# Minibinder design against the Jeotgalibaca porci alpha-glucosidase C-terminal domain-containing protein

The target was the alpha-glucosidase C-terminal domain-containing protein from Jeotgalibaca porci.

Target sequence: NVEKEIADGKIFPYYQKLIQLRKEMPLISDGSYKGILLDDKEVYAYVREKDGQRLLVLNHFYGTDYTLTLPEEYVDEAAEVVIGNYETACLQKEMTLRPYETVAFLLK

Starting minibinder: SIALEIVERLIEIAEENPKVSKEMTSIAKRAYKEFKKNEDTADGQRLVKAIIFYLVFNGLDDDDLEKIAAQ

In silico complex, binder last:
Amino acid sequence: NVEKEIADGKIFPYYQKLIQLRKEMPLISDGSYKGILLDDKEVYAYVREKDGQRLLVLNHFYGTDYTLTLPEEYVDEAAEVVIGNYETACLQKEMTLRPYETVAFLLK
Amino acid sequence: SIALEIVERLIEIAEENPKVSKEMTSIAKRAYKEFKKNEDTADGQRLVKAIIFYLVFNGLDDDDLEKIAAQ
Repeated sequence: NVEKEIADGKIFPYYQKLIQLRKEMPLISDGSYKGILLDDKEVYAYVREKDGQRLLVLNHFYGTDYTLTLPEEYVDEAAEVVIGNYETACLQKEMTLRPYETVAFLLK
Repeated sequence: SIALEIVERLIEIAEENPKVSKEMTSIAKRAYKEFKKNEDTADGQRLVKAIIFYLVFNGLDDDDLEKIAAQ
């Protein structure tokens, strides 16, 4: 079963990558923390900041598409994706999070 | 599977860690049950990745992660 082989073969490397990123980027673990979109029931979002760099994290724990509007201060179409569980992602004012999408962006 | 073992261990550590919110631990446990039923689906894989992402990036600290690495 190709999907089963992908699950076993890709979950552990993904876990390893997350551990590596956390060790390489103090922003992820040591940055200040501010929850955003707090009135949204389907998304868990926050920003971490350290030394002038900001990490925006969006977590969607449901199996549907969900469209949200980012506060203008976090809109950055040139933001770099640090890691996400989909192949591509773009940070824009009207965002649609895909089923179970989680993604971290490095803002300017 | 290795994926199931990782998720189980992360949840155990999260349950013992007061820094991890009760609501997020509850979400993680629900996700584990769904993943266990759907391990070979794309949605199940994305859900597991979402939980691991959350716990590694934000819910667990370095001491918690060392417990997993030591096994």

All structures were computed, and each outcome came from comparing predicted interfaces, not from measurement.

Round 1. F53Q was predicted to boost binding over the starting design. In binder helix 3, F53 had lain against target L18, V57, I83, T102, V103 and A104. Glutamine kept only L18 and T102, but hydrogen-bonded to the latter, while binder F57 and N58 gained hydrogen bonds to target R48 and Y46. These polar contacts may have outweighed the lost hydrophobic packing. This design became the current lead.

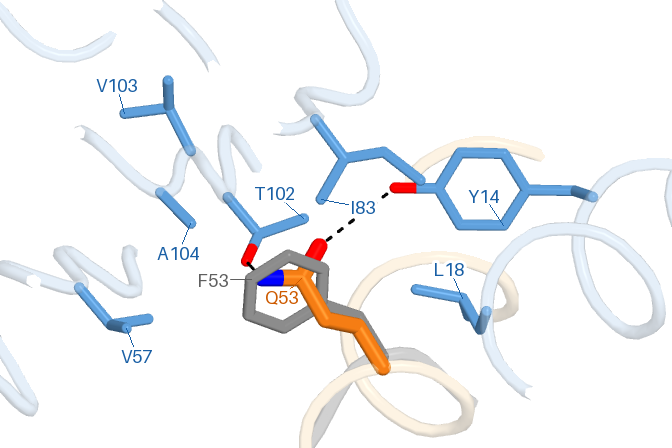
F53Q with target Y14, L18, V57, I83 and T102 to A104, showing the old side chain in gray, the new one in orange and target residues in blue. Only one of the repeated predictions is pictured each time, with dashes for its possible hydrogen bonds; the text goes by what most predictions agree on, which may be fewer bonds.

Round 2. V48A, also in helix 3, was predicted to be neutral and was not kept. Valine had rested on target I11, which the shorter alanine hardly reached. Other binder residues, including A3 and K49, also lay near I11, which may have made this contact dispensable.

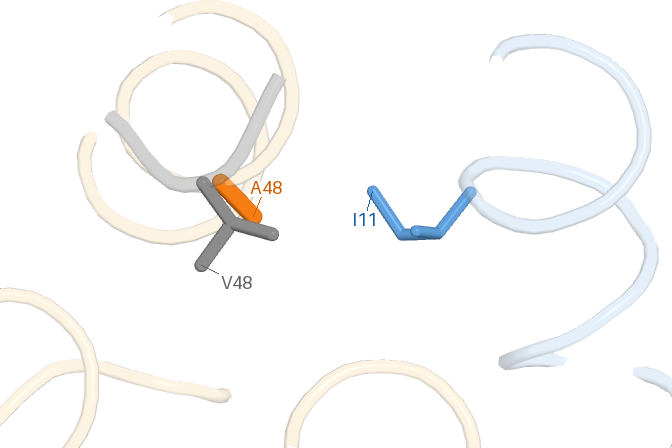
V48A beside target I11.

Round 3. I51E was predicted to leave binding about the same, so the current lead stood. Isoleucine in helix 3 had packed against the ring of target F61, whereas glutamate only grazed it. A charged group is a poor partner for an aromatic face, but this contact apparently contributed little.

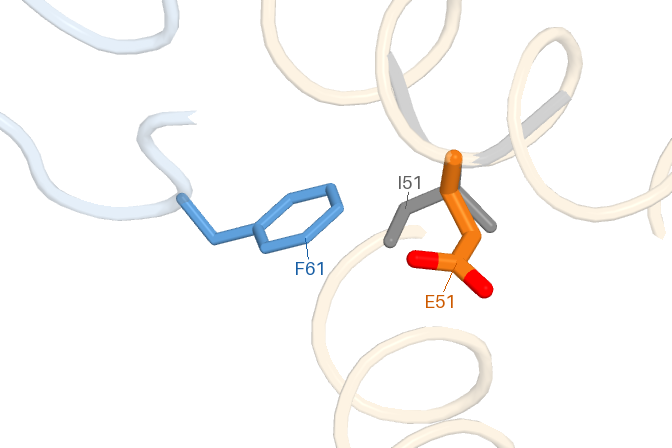
I51E beside target F61.

Round 4. E34Q, in helix 2, was likewise predicted to be neutral and was set aside. Glutamate had only brushed target Y100, and glutamine was similarly distant from target F61 and Y100. Binder M24 and I51 lost their packing on F61. Removing the negative charge brought no evident advantage.

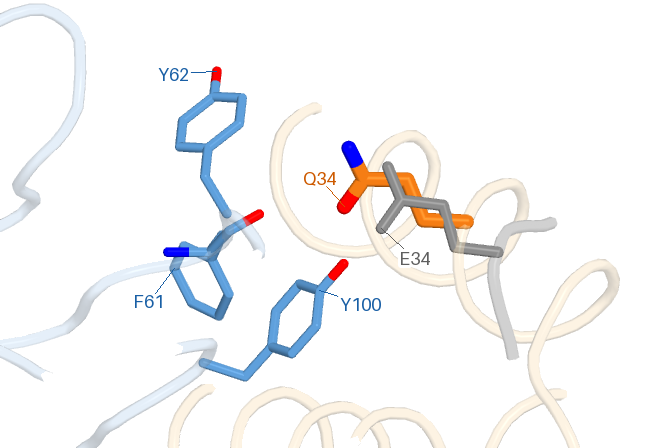
E34Q with target F61, Y62 and Y100, with the old binder laid onto the new pose.

Round 5. F57E was predicted to diminish binding and was dropped. The phenylalanine, late in helix 3, had nestled against target L18 and I28. Glutamate kept the backbone hydrogen bond to target R48 and added a bond to target Y46, but lost both hydrophobic contacts. The new bond probably could not pay for placing a charge in such nonpolar surroundings.

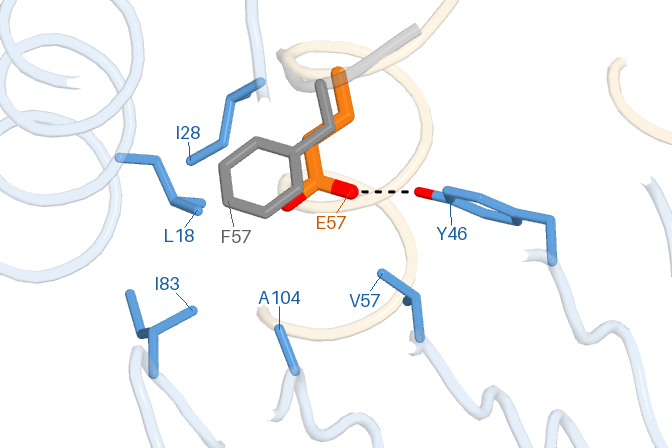
F57E among target L18, I28, Y46, V57, I83 and A104.

Round 6. D43V was predicted to be deleterious and was discarded. Both side chains packed on target Y100, and binder F57 lost its backbone bond to target R48. That bond had also vanished in the neutral round 3, so the contacts did not explain the result. Aspartate often stabilizes the beginning of a helix, and valine may have served helix 3 less well there.

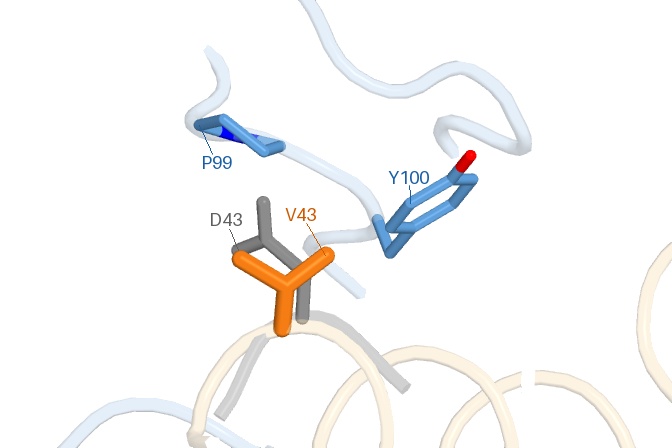
D43V beside target P99 and Y100.

Round 7. For V56H, the predicted effect was neutral, and the current lead was retained. Valine in helix 3 had touched target Y15, L18 and I19. Histidine kept L18 and the backbone bond to target R22, and added packing and a further hydrogen bond with that arginine. The binder shifted, with helix 2 gaining contacts at target Y33, Y44 and F61 and helix 1 losing some at target I11, F12 and Y15. The gains and losses appeared to cancel.

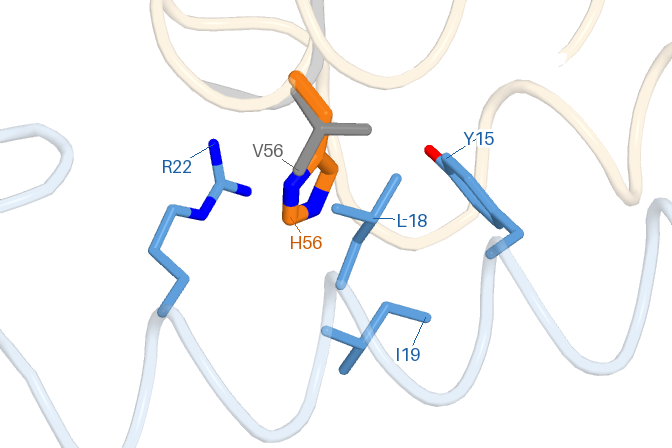
V56H with target Y15, L18, I19 and R22.

Round 8. I68V, in helix 4, made no appreciable difference to predicted binding and was not adopted. Both residues packed on target Y15, so the smaller branched side chain seemed sufficient.

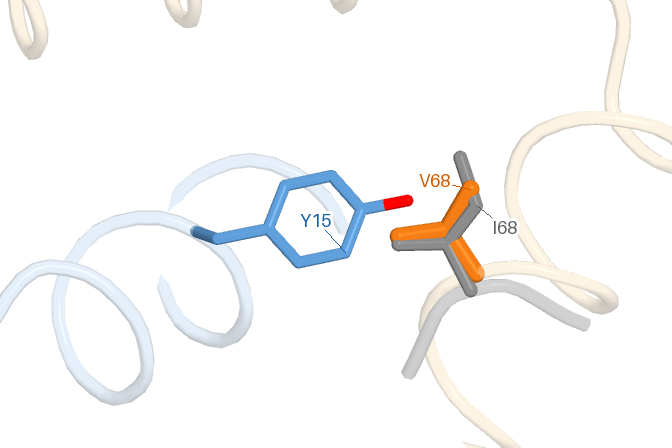
I68V against target Y15.

Round 9. A69F was predicted to be neutral, leaving the current lead in place. Alanine in helix 4 had sat at the fringe of target F12, Y15 and I19, and phenylalanine reached far enough to pack on I19. However, binder L10 and L65 lost their contacts with target Y15, which may have offset the gain.

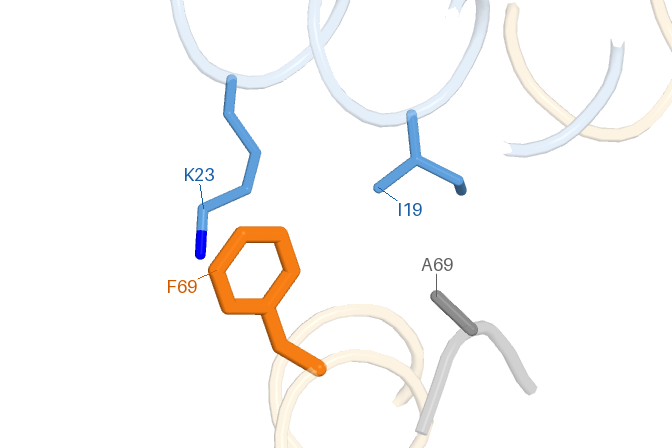
A69F with target I19 and K23, with the old binder laid onto the new pose.

Round 10. E34K was predicted to be beneficial. Like glutamate, lysine only skimmed target Y100. Elsewhere, binder L65 gained packing on target K23, while binder L10, R30 and F57 each lost a contact, so the contacts offered no clear explanation. Since glutamine had been neutral here, the benefit may have come from lysine's positive charge or length rather than from removing the acid. The current lead now carried F53Q+E34K.

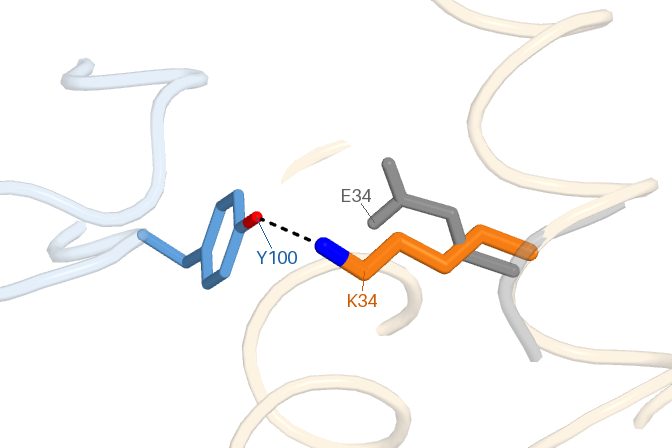
E34K near target Y100.

Round 11. Q45E was predicted to diminish binding and was not carried forward. Glutamine in helix 3 had packed on target I11, whereas glutamate moved to target K10 and formed a salt bridge. Binder V56 also lost touch with target I19. Exposed salt bridges often yield little, and this one may not have repaid the lost packing and the acid's proximity to target D8.

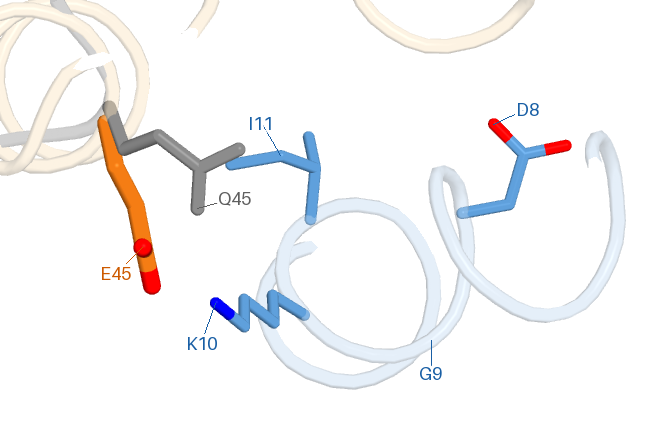
Q45E with target D8, G9, K10 and I11.

Round 12. R30L, in helix 2, was predicted to be deleterious, so arginine stayed. It had made only glancing contact with target Y62, and leucine made no consistent contact at all. Binder L65 lost target K23, although binder S1, A3 and F35 gained contacts around target D8 and I11. These changes gave no clear cause, but a long, charged side chain may suit this edge of the interface better.

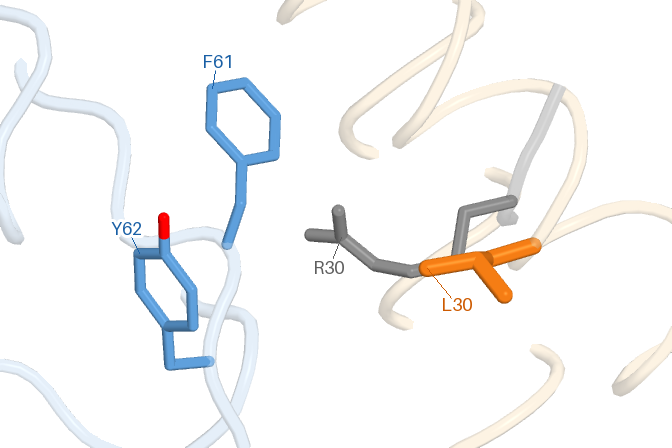
R30L near target F61 and Y62.

Round 13. N58G was predicted to boost binding. At the end of helix 3, asparagine had hydrogen-bonded to target Y46 and R48, while glycine bonded to Y46 through its backbone. Helix 2 contacts rearranged: binder M24 left target Y44 and F61 for Y33, binder A31 packed on F61, and binder K34 bonded to the F61 backbone. Removing the side chain may have let the binder settle more favorably. The current lead became F53Q+E34K+N58G.

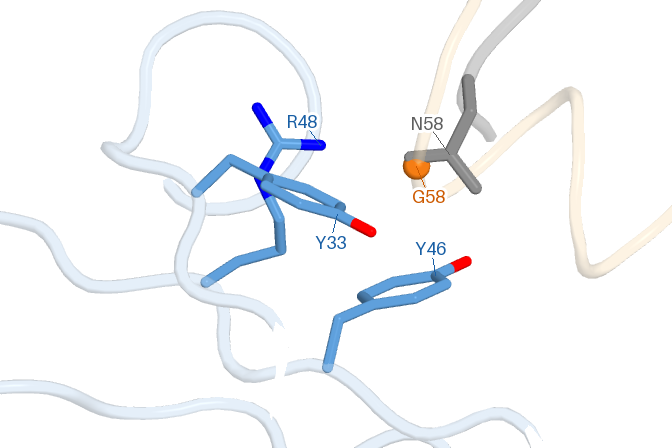
N58G with target Y33, Y46 and R48.

Round 14. V7I was predicted to be strongly deleterious and was rejected. Neither residue at this helix 1 position made lasting contact with the target, and binder V56 actually gained packing on target Y15 and L18. The interface therefore did not explain the large drop. The extra methylene may have disturbed packing within the binder.

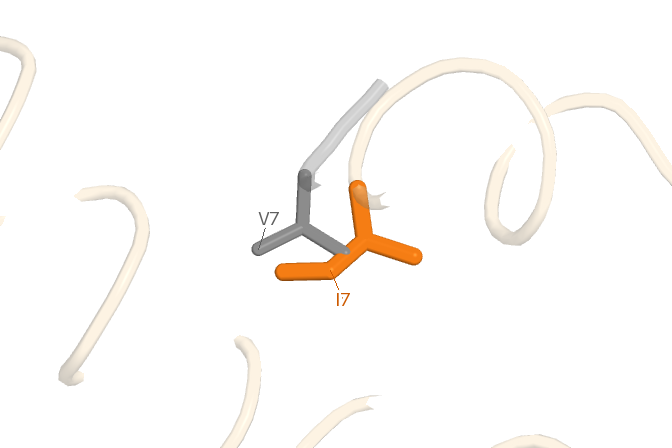
V7I, with no target residue close enough to be drawn.

Round 15. A50N was predicted to diminish binding, and alanine was kept. This helix 3 residue had fitted against target F61 and T102. Asparagine retained both contacts and hydrogen-bonded to the backbone of target H60, Y100 and E101, but binder I51 lost target F61 and binder Q53 lost its packing on target Y14. The larger, polar side chain probably crowded a close-fitting site.

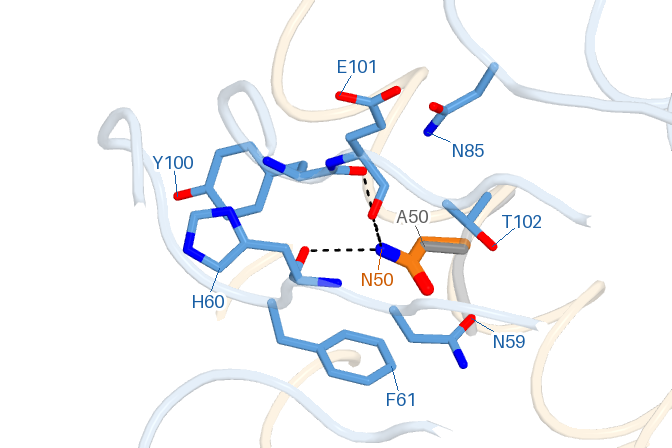
A50N among target N59, H60, F61, N85 and Y100 to T102.

Round 16. I6P was predicted to be deleterious and was not retained. Binder I6 had packed on target F12 and Y15. Proline held neither, and binder A3 also lost target I11. Proline lacks the amide hydrogen needed for helical bonding, so it may have distorted helix 1 as well as removing a hydrophobic contact.

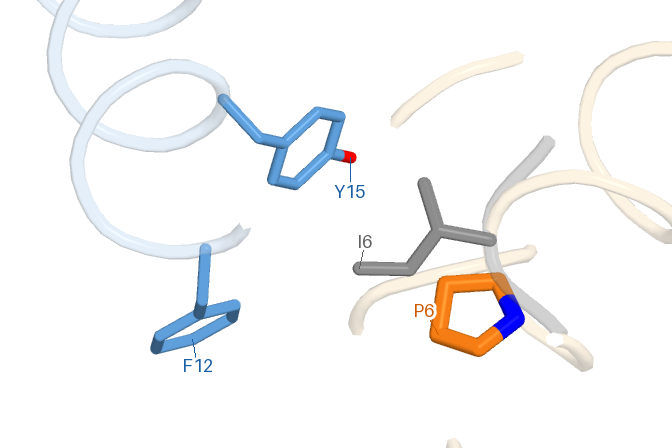
I6P with target F12 and Y15.

The best design overall was F53Q+E34K+N58G. It was predicted to bind far better than the starting design, and its interface was modelled with confidence.

Final minibinder: SIALEIVERLIEIAEENPKVSKEMTSIAKRAYKKFKKNEDTADGQRLVKAIIQYLVFGGLDDDDLEKIAAQ

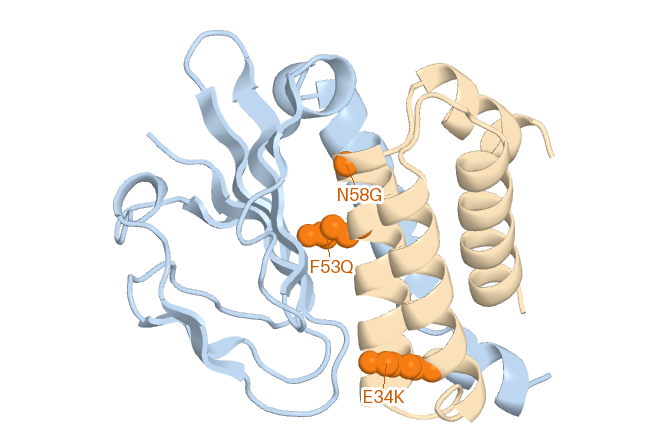
The final complex, with the target in pale blue, the binder in pale orange and the side chains that differ from the start as orange spheres.

The predictions favored an interface carried mainly by binder helix 3. They preferred a large hydrophobic residue at binder position 57, where phenylalanine finally lay against target L18, L21, I28, Y46, L55, V57, I83 and A104. They also favored glutamine at 53 to bond with target Y14 and T102, a small alanine at 50 against target F61 and T102, and glycine at 58 beside target Y46. Binder Y54 packed on target Y44, Y46 and F61, and binder D62 formed a salt bridge with target R22, though neither was varied.

Around this core, the predictions favored a hydrophobic, helix-compatible residue at binder position 6 for target F12 and Y15, along with binder V7, R30, K34, D43 and Q45. Binder positions 48, 51, 56, 68 and 69 tolerated the one swap tried at each, without gain. They disfavored glutamate at 45 or 57, asparagine at 50, leucine at 30, valine at 43, proline at 6 and especially isoleucine at 7. An added hydrogen bond or salt bridge was no guarantee of better predicted binding when it came at the cost of packing.